The target is glutathione S-transferase from Hyphomicrobiales.

Target sequence: MTQDFRPVVYLKNGCPFCFKLRVALLEMGSIDEVEIRTFSSGTPEEAAIRERLSGRVEKVSFPVVEISPDEFRTESDELIAHFAGQKQIDPSTLPTLQAYIDGPFAKLQQLFRENRDLKKEVSA

Starting binder sequence: GSEDEEDDDLDDDDWEDLENDEGLEDPVEEDMEVFRRWLKLIGKLIARLLKSANTKKQRKAAEELVKELFEMFFSIFLKELEELRELRRKKG

In silico complex, binder last:
Amino acid sequence: MTQDFRPVVYLKNGCPFCFKLRVALLEMGSIDEVEIRTFSSGTPEEAAIRERLSGRVEKVSFPVVEISPDEFRTESDELIAHFAGQKQIDPSTLPTLQAYIDGPFAKLQQLFRENRDLKKEVSA
Amino acid sequence: GSEDEEDDDLDDDDWEDLENDEGLEDPVEEDMEVFRRWLKLIGKLIARLLKSANTKKQRKAAEELVKELFEMFFSIFLKELEELRELRRKKG
Repeated sequence: MTQDFRPVVYLKNGCPFCFKLRVALLEMGSIDEVEIRTFSSGTPEEAAIRERLSGRVEKVSFPVVEISPDEFRTESDELIAHFAGQKQIDPSTLPTLQAYIDGPFAKLQQLFRENRDLKKEVSA
Repeated sequence: GSEDEEDDDLDDDDWEDLENDEGLEDPVEEDMEVFRRWLKLIGKLIARLLKSANTKKQRKAAEELVKELFEMFFSIFLKELEELRELRRKKG
């Protein structure tokens, strides 16, 4: 009966891309305008969410946002841009988000990249 | 070339593939400089998250983010460092 659809934001605990979106939503003041649903890996909640997404996105990944009933979008940077655009905010001006991106997130990215490159060398 | 790259960064889809691999038990004590550096970054981020929260709902969200930040970076970051050290050992 409620006429207003609030976007539903599905966030997996421990996922650095989910963390990135959640930080952005907090800093922009958008937390109150969406419904946040968090879940942990290996739970029935994860399984239910993945089942609902199957066939609606090319590859199930998180974060994911239900922007309207049964319409889902993925890709954290695109999601951040979407919510930032609604408030006419440039995400690059958000100091907390940038501190995460340029700090711990960048370090994690560096480690994953190095590991992948070395795995290719070892496998060859 | 024009292909440099930074397409090599992990994205949301790549994270799904990596998360299924557990083994997050051993801290990397020999990399204390790296560990100390990310603790400093984490500390700054925590301070900013708490300052960004003006309403009760925002404060609860910030506290949940702080808790998750420790869980995420203690477990995952240290696991990746240990794996990197093992790969480097095999290479050299």

All structures and binding effects described here are computed predictions, not laboratory measurements.

## Mutant 1

Problem: Binder Lys57 touches target Asp32 near the like-charged Arg6. Binder Glu68 contacts target Asn13, Gly14 and Phe19 and forms a salt bridge with Arg22, while binder Leu87 rests on target Asn115, Leu118 and Lys119. What does K57R+E68M+L87E do?

Solution: It is expected to reduce affinity, so the starting design stays. No reliable pose emerges. Losing the Glu68 carboxylate or Leu87 packing could be responsible.

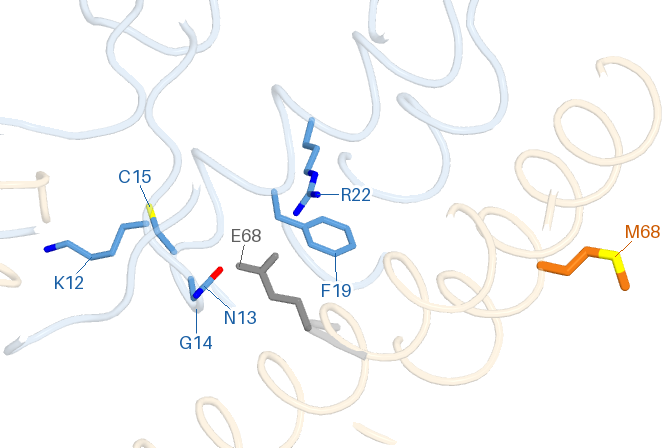
E68M overlaid on the earlier pose near target Gly14, Phe19 and Arg22, with the old side chain gray, the new orange and target residues blue. These views use one predicted model apiece and draw its polar contacts as dashes; the text goes by what most predictions agree on, which may be fewer bonds.

## Mutant 2

Problem: Binder Thr55 grazes target Asp32, and binder Leu65 covers target Phe19, Arg22 and Val23. Binder Glu80 meets target Leu111 and Phe112 and hydrogen-bonds to Asn115. How does T55I+L65R+E80V fare?

Solution: Lower affinity is expected, and the mutant is dropped. Its placement is uncertain, but one suspect is binder Arg65, which would bring positive charge to a hydrophobic patch beside target Arg22.

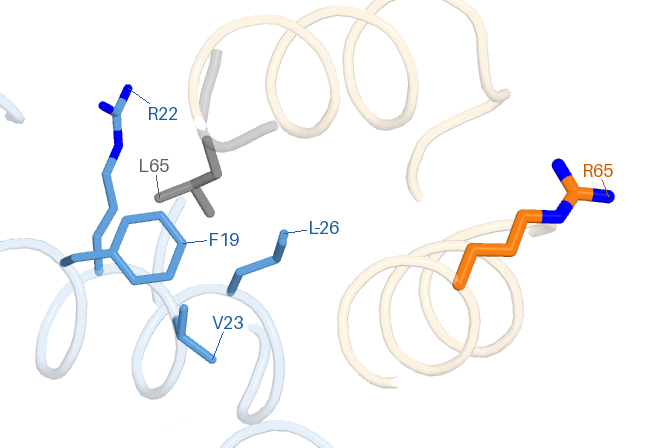
L65R overlaid on the earlier pose, with target Phe19, Arg22, Val23 and Leu26.

## Mutant 3

Problem: Binder Asp8, in a loop, brushes target Arg113 and Arg116. Binder Leu81, in helix 3, lies against target Leu111. What follows from D8V+L81I?

Solution: Expected affinity is about the same, and neither mutation is kept. Val8 has no lasting contact, while Ile81 still meets target Leu111.

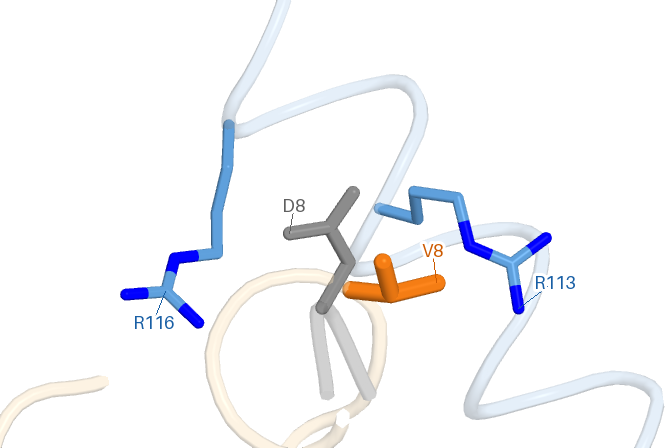
D8V with target Arg113 and Arg116.

## Mutant 4

Problem: Ile42, in binder helix 2, sits against target Pro104. What happens when I42V removes one carbon?

Solution: This is expected to enhance affinity greatly, giving the best design so far. Val42 touches target Ala99 and Tyr100 as well as Pro104. The smaller side chain probably lets the helix settle more snugly, although some contacts elsewhere disappear, including binder Glu68's salt bridge to target Arg22.

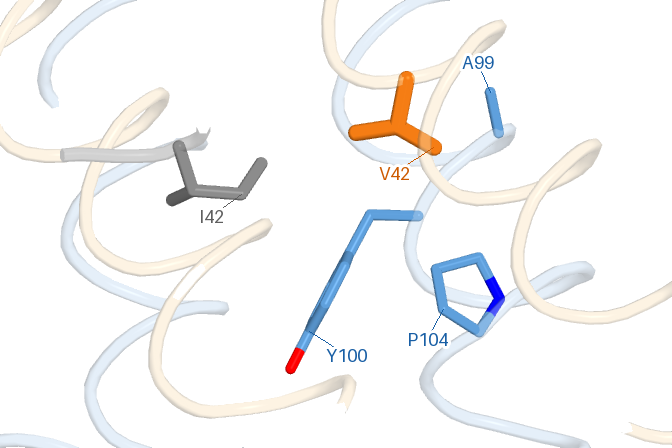
I42V with target Ala99, Tyr100 and Pro104, the old binder overlaid on the new pose.

## Mutant 5

Problem: Binder Trp38, a turn from Val42, lies over target Gly103 and Pro104. What does W38L do here?

Solution: The mutation is expected to reduce affinity and is set aside. Leu38 reaches only target Pro104, suggesting that in this setting it cannot replace the surface the broad ring covers.

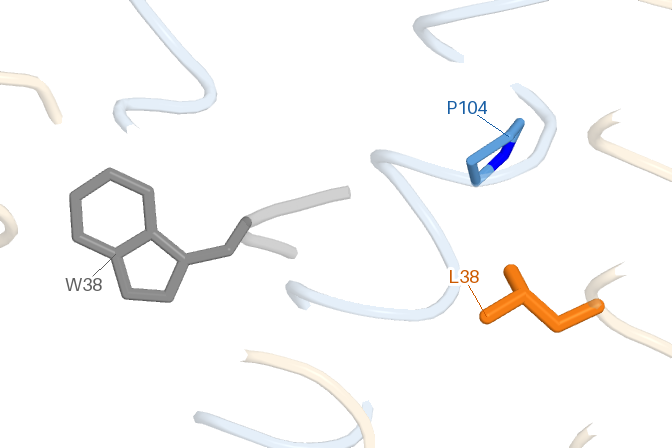
W38L with target Pro104, the old binder overlaid on the new pose.

## Mutant 6

Problem: With Val42 in place, binder Leu81 still contacts target Leu111. How does L81I fare alone?

Solution: Reduced affinity is expected, so leucine stays. Ile81 keeps the same partner, while the distant binder Lys57 loses target Ile31. These contacts do not clearly explain the result.

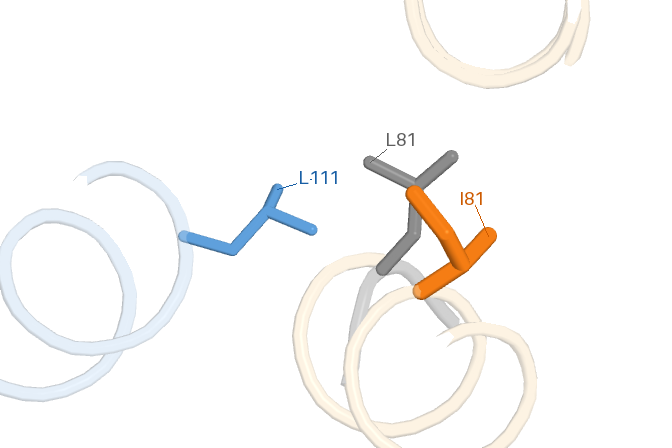
L81I with target Leu111.

## Mutant 7

Problem: Binder Asp11 has no stable partner. Binder Phe35 touches target Pro104, Lys107 and Leu108, and binder Trp38 covers target Gly103 and Pro104. What comes of D11A+F35M+W38L?

Solution: Little change in affinity is expected, and the set is not adopted. Ala11 grazes target Phe17, Met35 disengages, and Leu38 meets target Lys107. Gains elsewhere, such as binder Trp15 against target Phe112, may offset the lost aromatic packing.

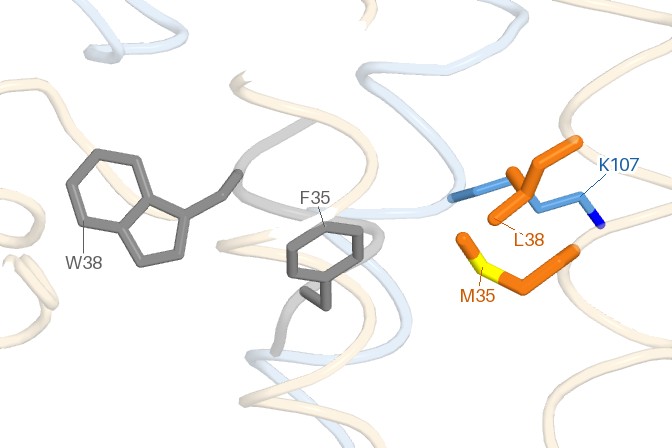
W38L and F35M with target Lys107, the old binder overlaid on the new pose.

## Mutant 8

Problem: Leu87, late in binder helix 3, contacts target Asn115, Leu118 and Lys119. What is the effect of L87I?

Solution: It is expected to reduce affinity and is discarded. Ile87 keeps target Leu118 and Lys119 but loses Asn115. Branching nearer the backbone may suit this helical surface less well.

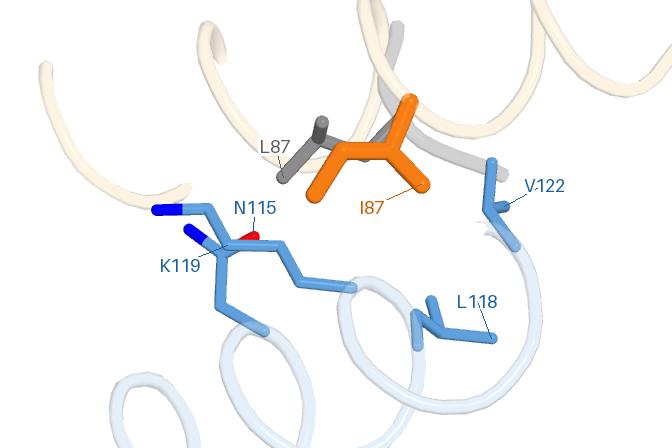
L87I with target Asn115, Leu118, Lys119 and Val122.

## Mutant 9

Problem: Leu45, in binder helix 2, touches target Thr96. What does shortening it with L45V do?

Solution: Affinity is expected to hold roughly steady, and leucine remains. Val45 meets target Ala99, Tyr100 and Pro104 instead, apparently trading one patch for another of similar worth.

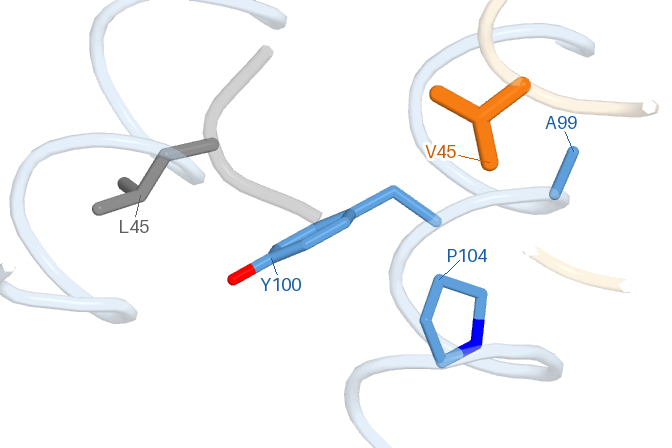
L45V with target Ala99, Tyr100 and Pro104, the old binder overlaid on the new pose.

## Mutant 10

Problem: Binder Glu83 forms a salt bridge from helix 3 to target Lys119. How does E83T compare?

Solution: Expected affinity hardly moves, and the mutation is not kept. Thr83 rests against target Asn115. The bridge may be worth little, as is common where water competes for charged groups.

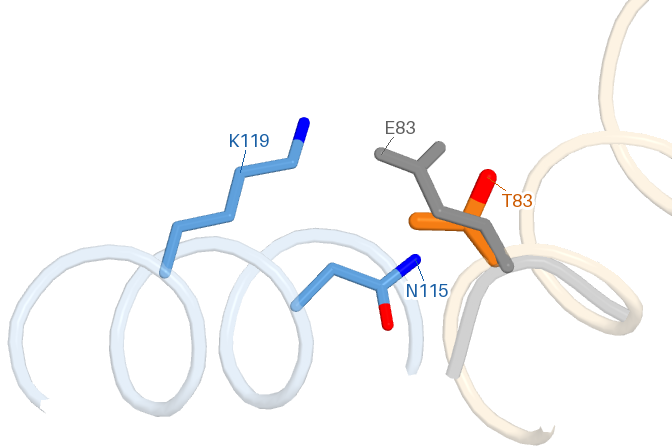
E83T with target Asn115 and Lys119.

## Mutant 11

Problem: Ile46, in binder helix 2, reaches target Phe19. What happens when I46V trims it?

Solution: The trim is expected to reduce affinity and is rejected. Val46 has no consistent target contact, so it is probably too short to span the gap.

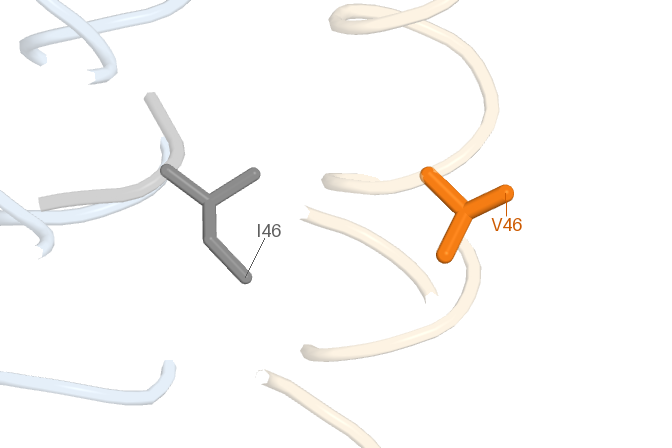
I46V, the old binder overlaid on the new pose, with no target residue near enough to draw.

## Mutant 12

Problem: Binder Glu68 hydrogen-bonds to the backbone of target Gly14 and touches Phe19. What does E68D change?

Solution: Similar affinity is expected, and glutamate stays. The pose shifts, with Asp68 keeping both interactions and adding target Asn13. Either carboxylate seems able to serve here.

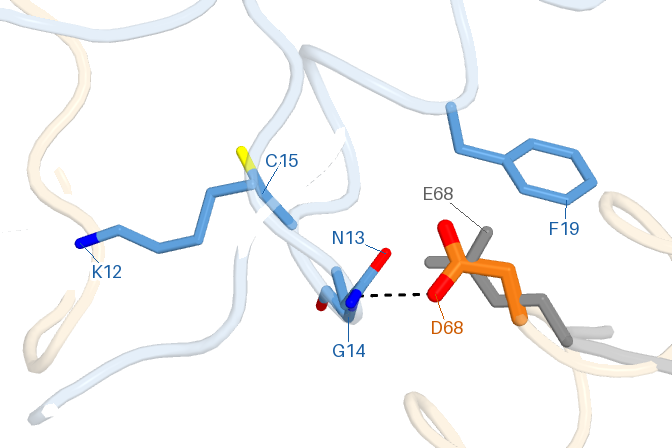
E68D with target Asn13, Gly14 and Phe19.

## Mutant 13

Problem: Ala62, in binder helix 3, sits against target Leu26. How does the larger side chain of A62I fare?

Solution: It is expected to reduce affinity sharply, so alanine is retained. No dependable bound arrangement is found. A bulky, branched residue likely cannot fit where the helices approach closely.

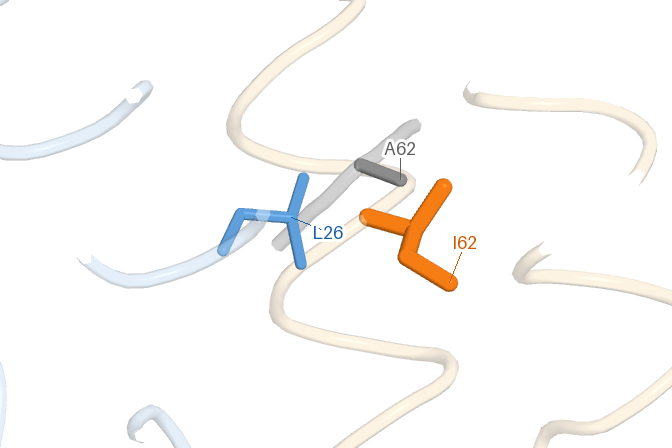
A62I with target Leu26.

## Mutant 14

Problem: Binder Leu69 leans on target Phe19. What does an aromatic ring do here, in L69Y?

Solution: Expected affinity falls, and leucine stays. Tyr69 keeps target Phe19 and adds Pro104, but binder Lys57, Glu64 and Ile76 lose packing. The ring may disturb the seating of helix 3.

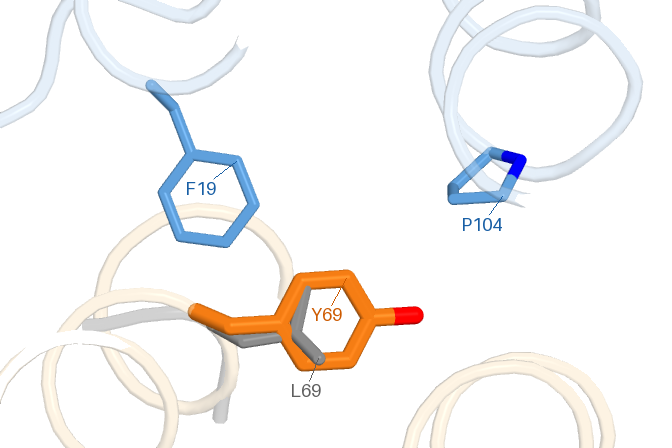
L69Y with target Phe19 and Pro104.

## Mutant 15

Problem: Binder Leu41 and Val66 have no persistent target contacts, while binder Leu84 touches target Glu114 and Asn115. What results from L41R+V66I+L84K?

Solution: Together they are expected to enhance affinity, and this becomes the best design so far. Arg41 and Ile66 still lack steady partners. Lys84 forms a salt bridge with target Glu114, replacing one from binder Arg88. That pairing may help, though its share cannot be separated from the others.

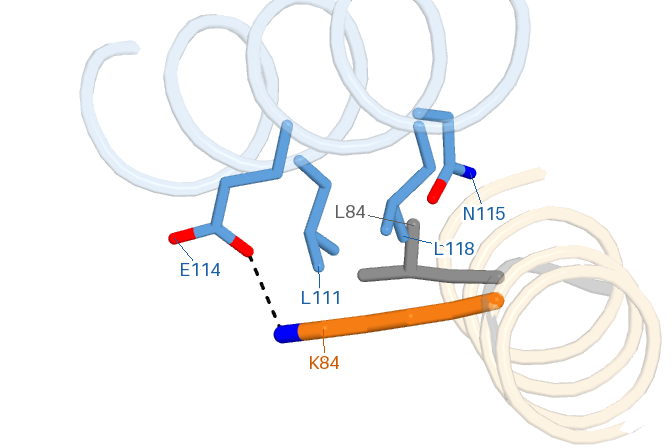
L84K with target Leu111, Glu114, Asn115 and Leu118.

## Mutant 16

Problem: In this updated binder, Trp38 only skims target Pro104. What does W38L do now?

Solution: Here it is expected to enhance affinity, and it joins the best design so far. Leu38 contacts target Gly103, Pro104 and Lys107. The reversal from mutant 5 suggests that the three intervening mutations alter how helix 2 sits, letting leucine fit where tryptophan now contributes little.

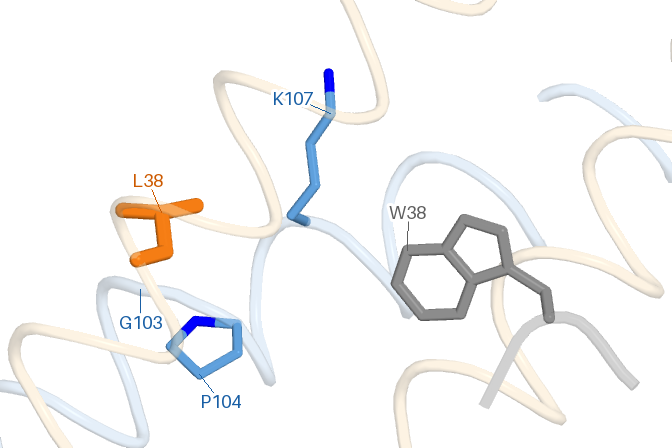
W38L with target Gly103, Pro104 and Lys107, the old binder overlaid on the new pose.

## Mutant 17

Problem: Binder Leu45 meets target Thr96, and binder Leu87 meets target Asn115, Leu118 and Lys119. How does L45F+L87V turn out?

Solution: A large reduction in affinity is expected, and both are dropped. Phe45 spreads across target Phe19, Val23, Thr96, Ala99 and Tyr100, yet binder Phe35, Leu38 and Leu39 each lose a contact. Val87 loses target Asn115. The ring may displace helix 2, valine may share isoleucine's drawback at 87, or both.

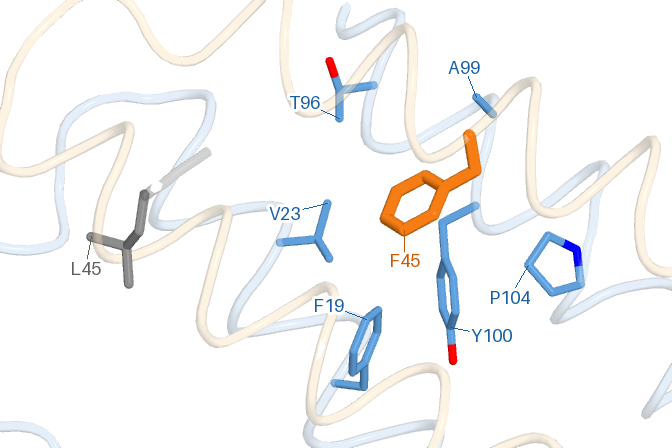
L45F with target Phe19, Val23, Thr96 and Tyr100, the old binder overlaid on the new pose.

## Mutant 18

Problem: Binder Ile46 touches target Phe19, and binder Lys91 forms a salt bridge with target Glu121. What does I46L+K91L do?

Solution: The pair is expected to enhance affinity and is kept. Leu46 switches to target Thr96, and Leu91 lies against target Glu121 and Val122. Leucine may preserve the reach that valine lacks at 46, or usefully extend packing at 91, but neither mutation is tested alone.

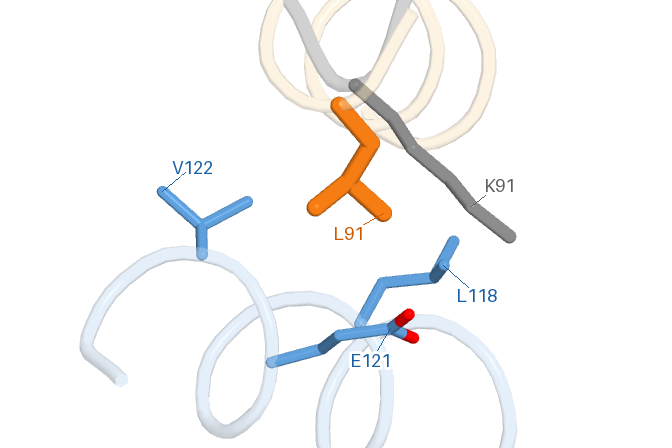
K91L with target Leu118, Glu121 and Val122.

## What the predictions favor

The best design overall carries W38L+L41R+I42V+I46L+V66I+L84K+K91L, which together are expected to enhance affinity greatly over the start.

Final binder sequence: GSEDEEDDDLDDDDWEDLENDEGLEDPVEEDMEVFRRLLKRVGKLLARLLKSANTKKQRKAAEELIKELFEMFFSIFLKELEEKRELRRKLG

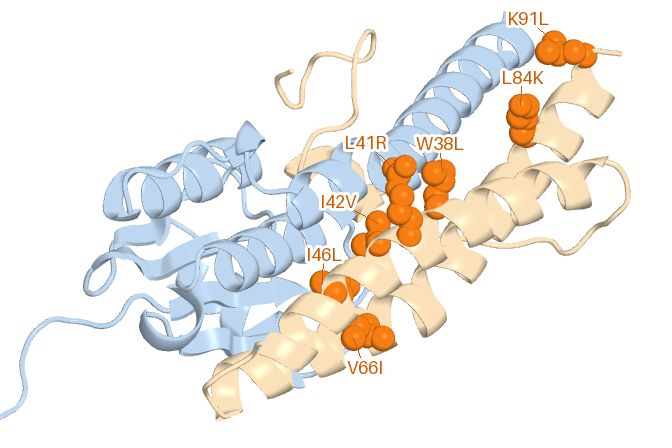
The final complex, with the target pale blue, the binder pale orange and mutated side chains as orange spheres.

The predictions favor two binder helices with closely fitted, mostly hydrophobic faces. On helix 2, Phe35, Leu38, Leu39 and a compact Val42 cover the target from Ala99 to Leu108, while binder Leu45 and Leu46 meet target Thr96. Valine at 42 is the clearest single gain, and leucine at 38 depends on its surroundings.

On helix 3, they favor a small residue at 62, leucines at 65 and 69 against target Phe19, and either acidic residue at 68 for the backbone of target Gly14. Binder Phe73, Phe77 and Leu81 cover target Leu108 and Leu111, and binder Glu80 and Leu87 engage target Asn115. Binder Lys84 and Leu91 complete this face, though each is supported only in combination.

The predictions argue against added bulk at binder positions 62, 69 and possibly 45, against shortening 46, and against branching next to the backbone at 81 or 87.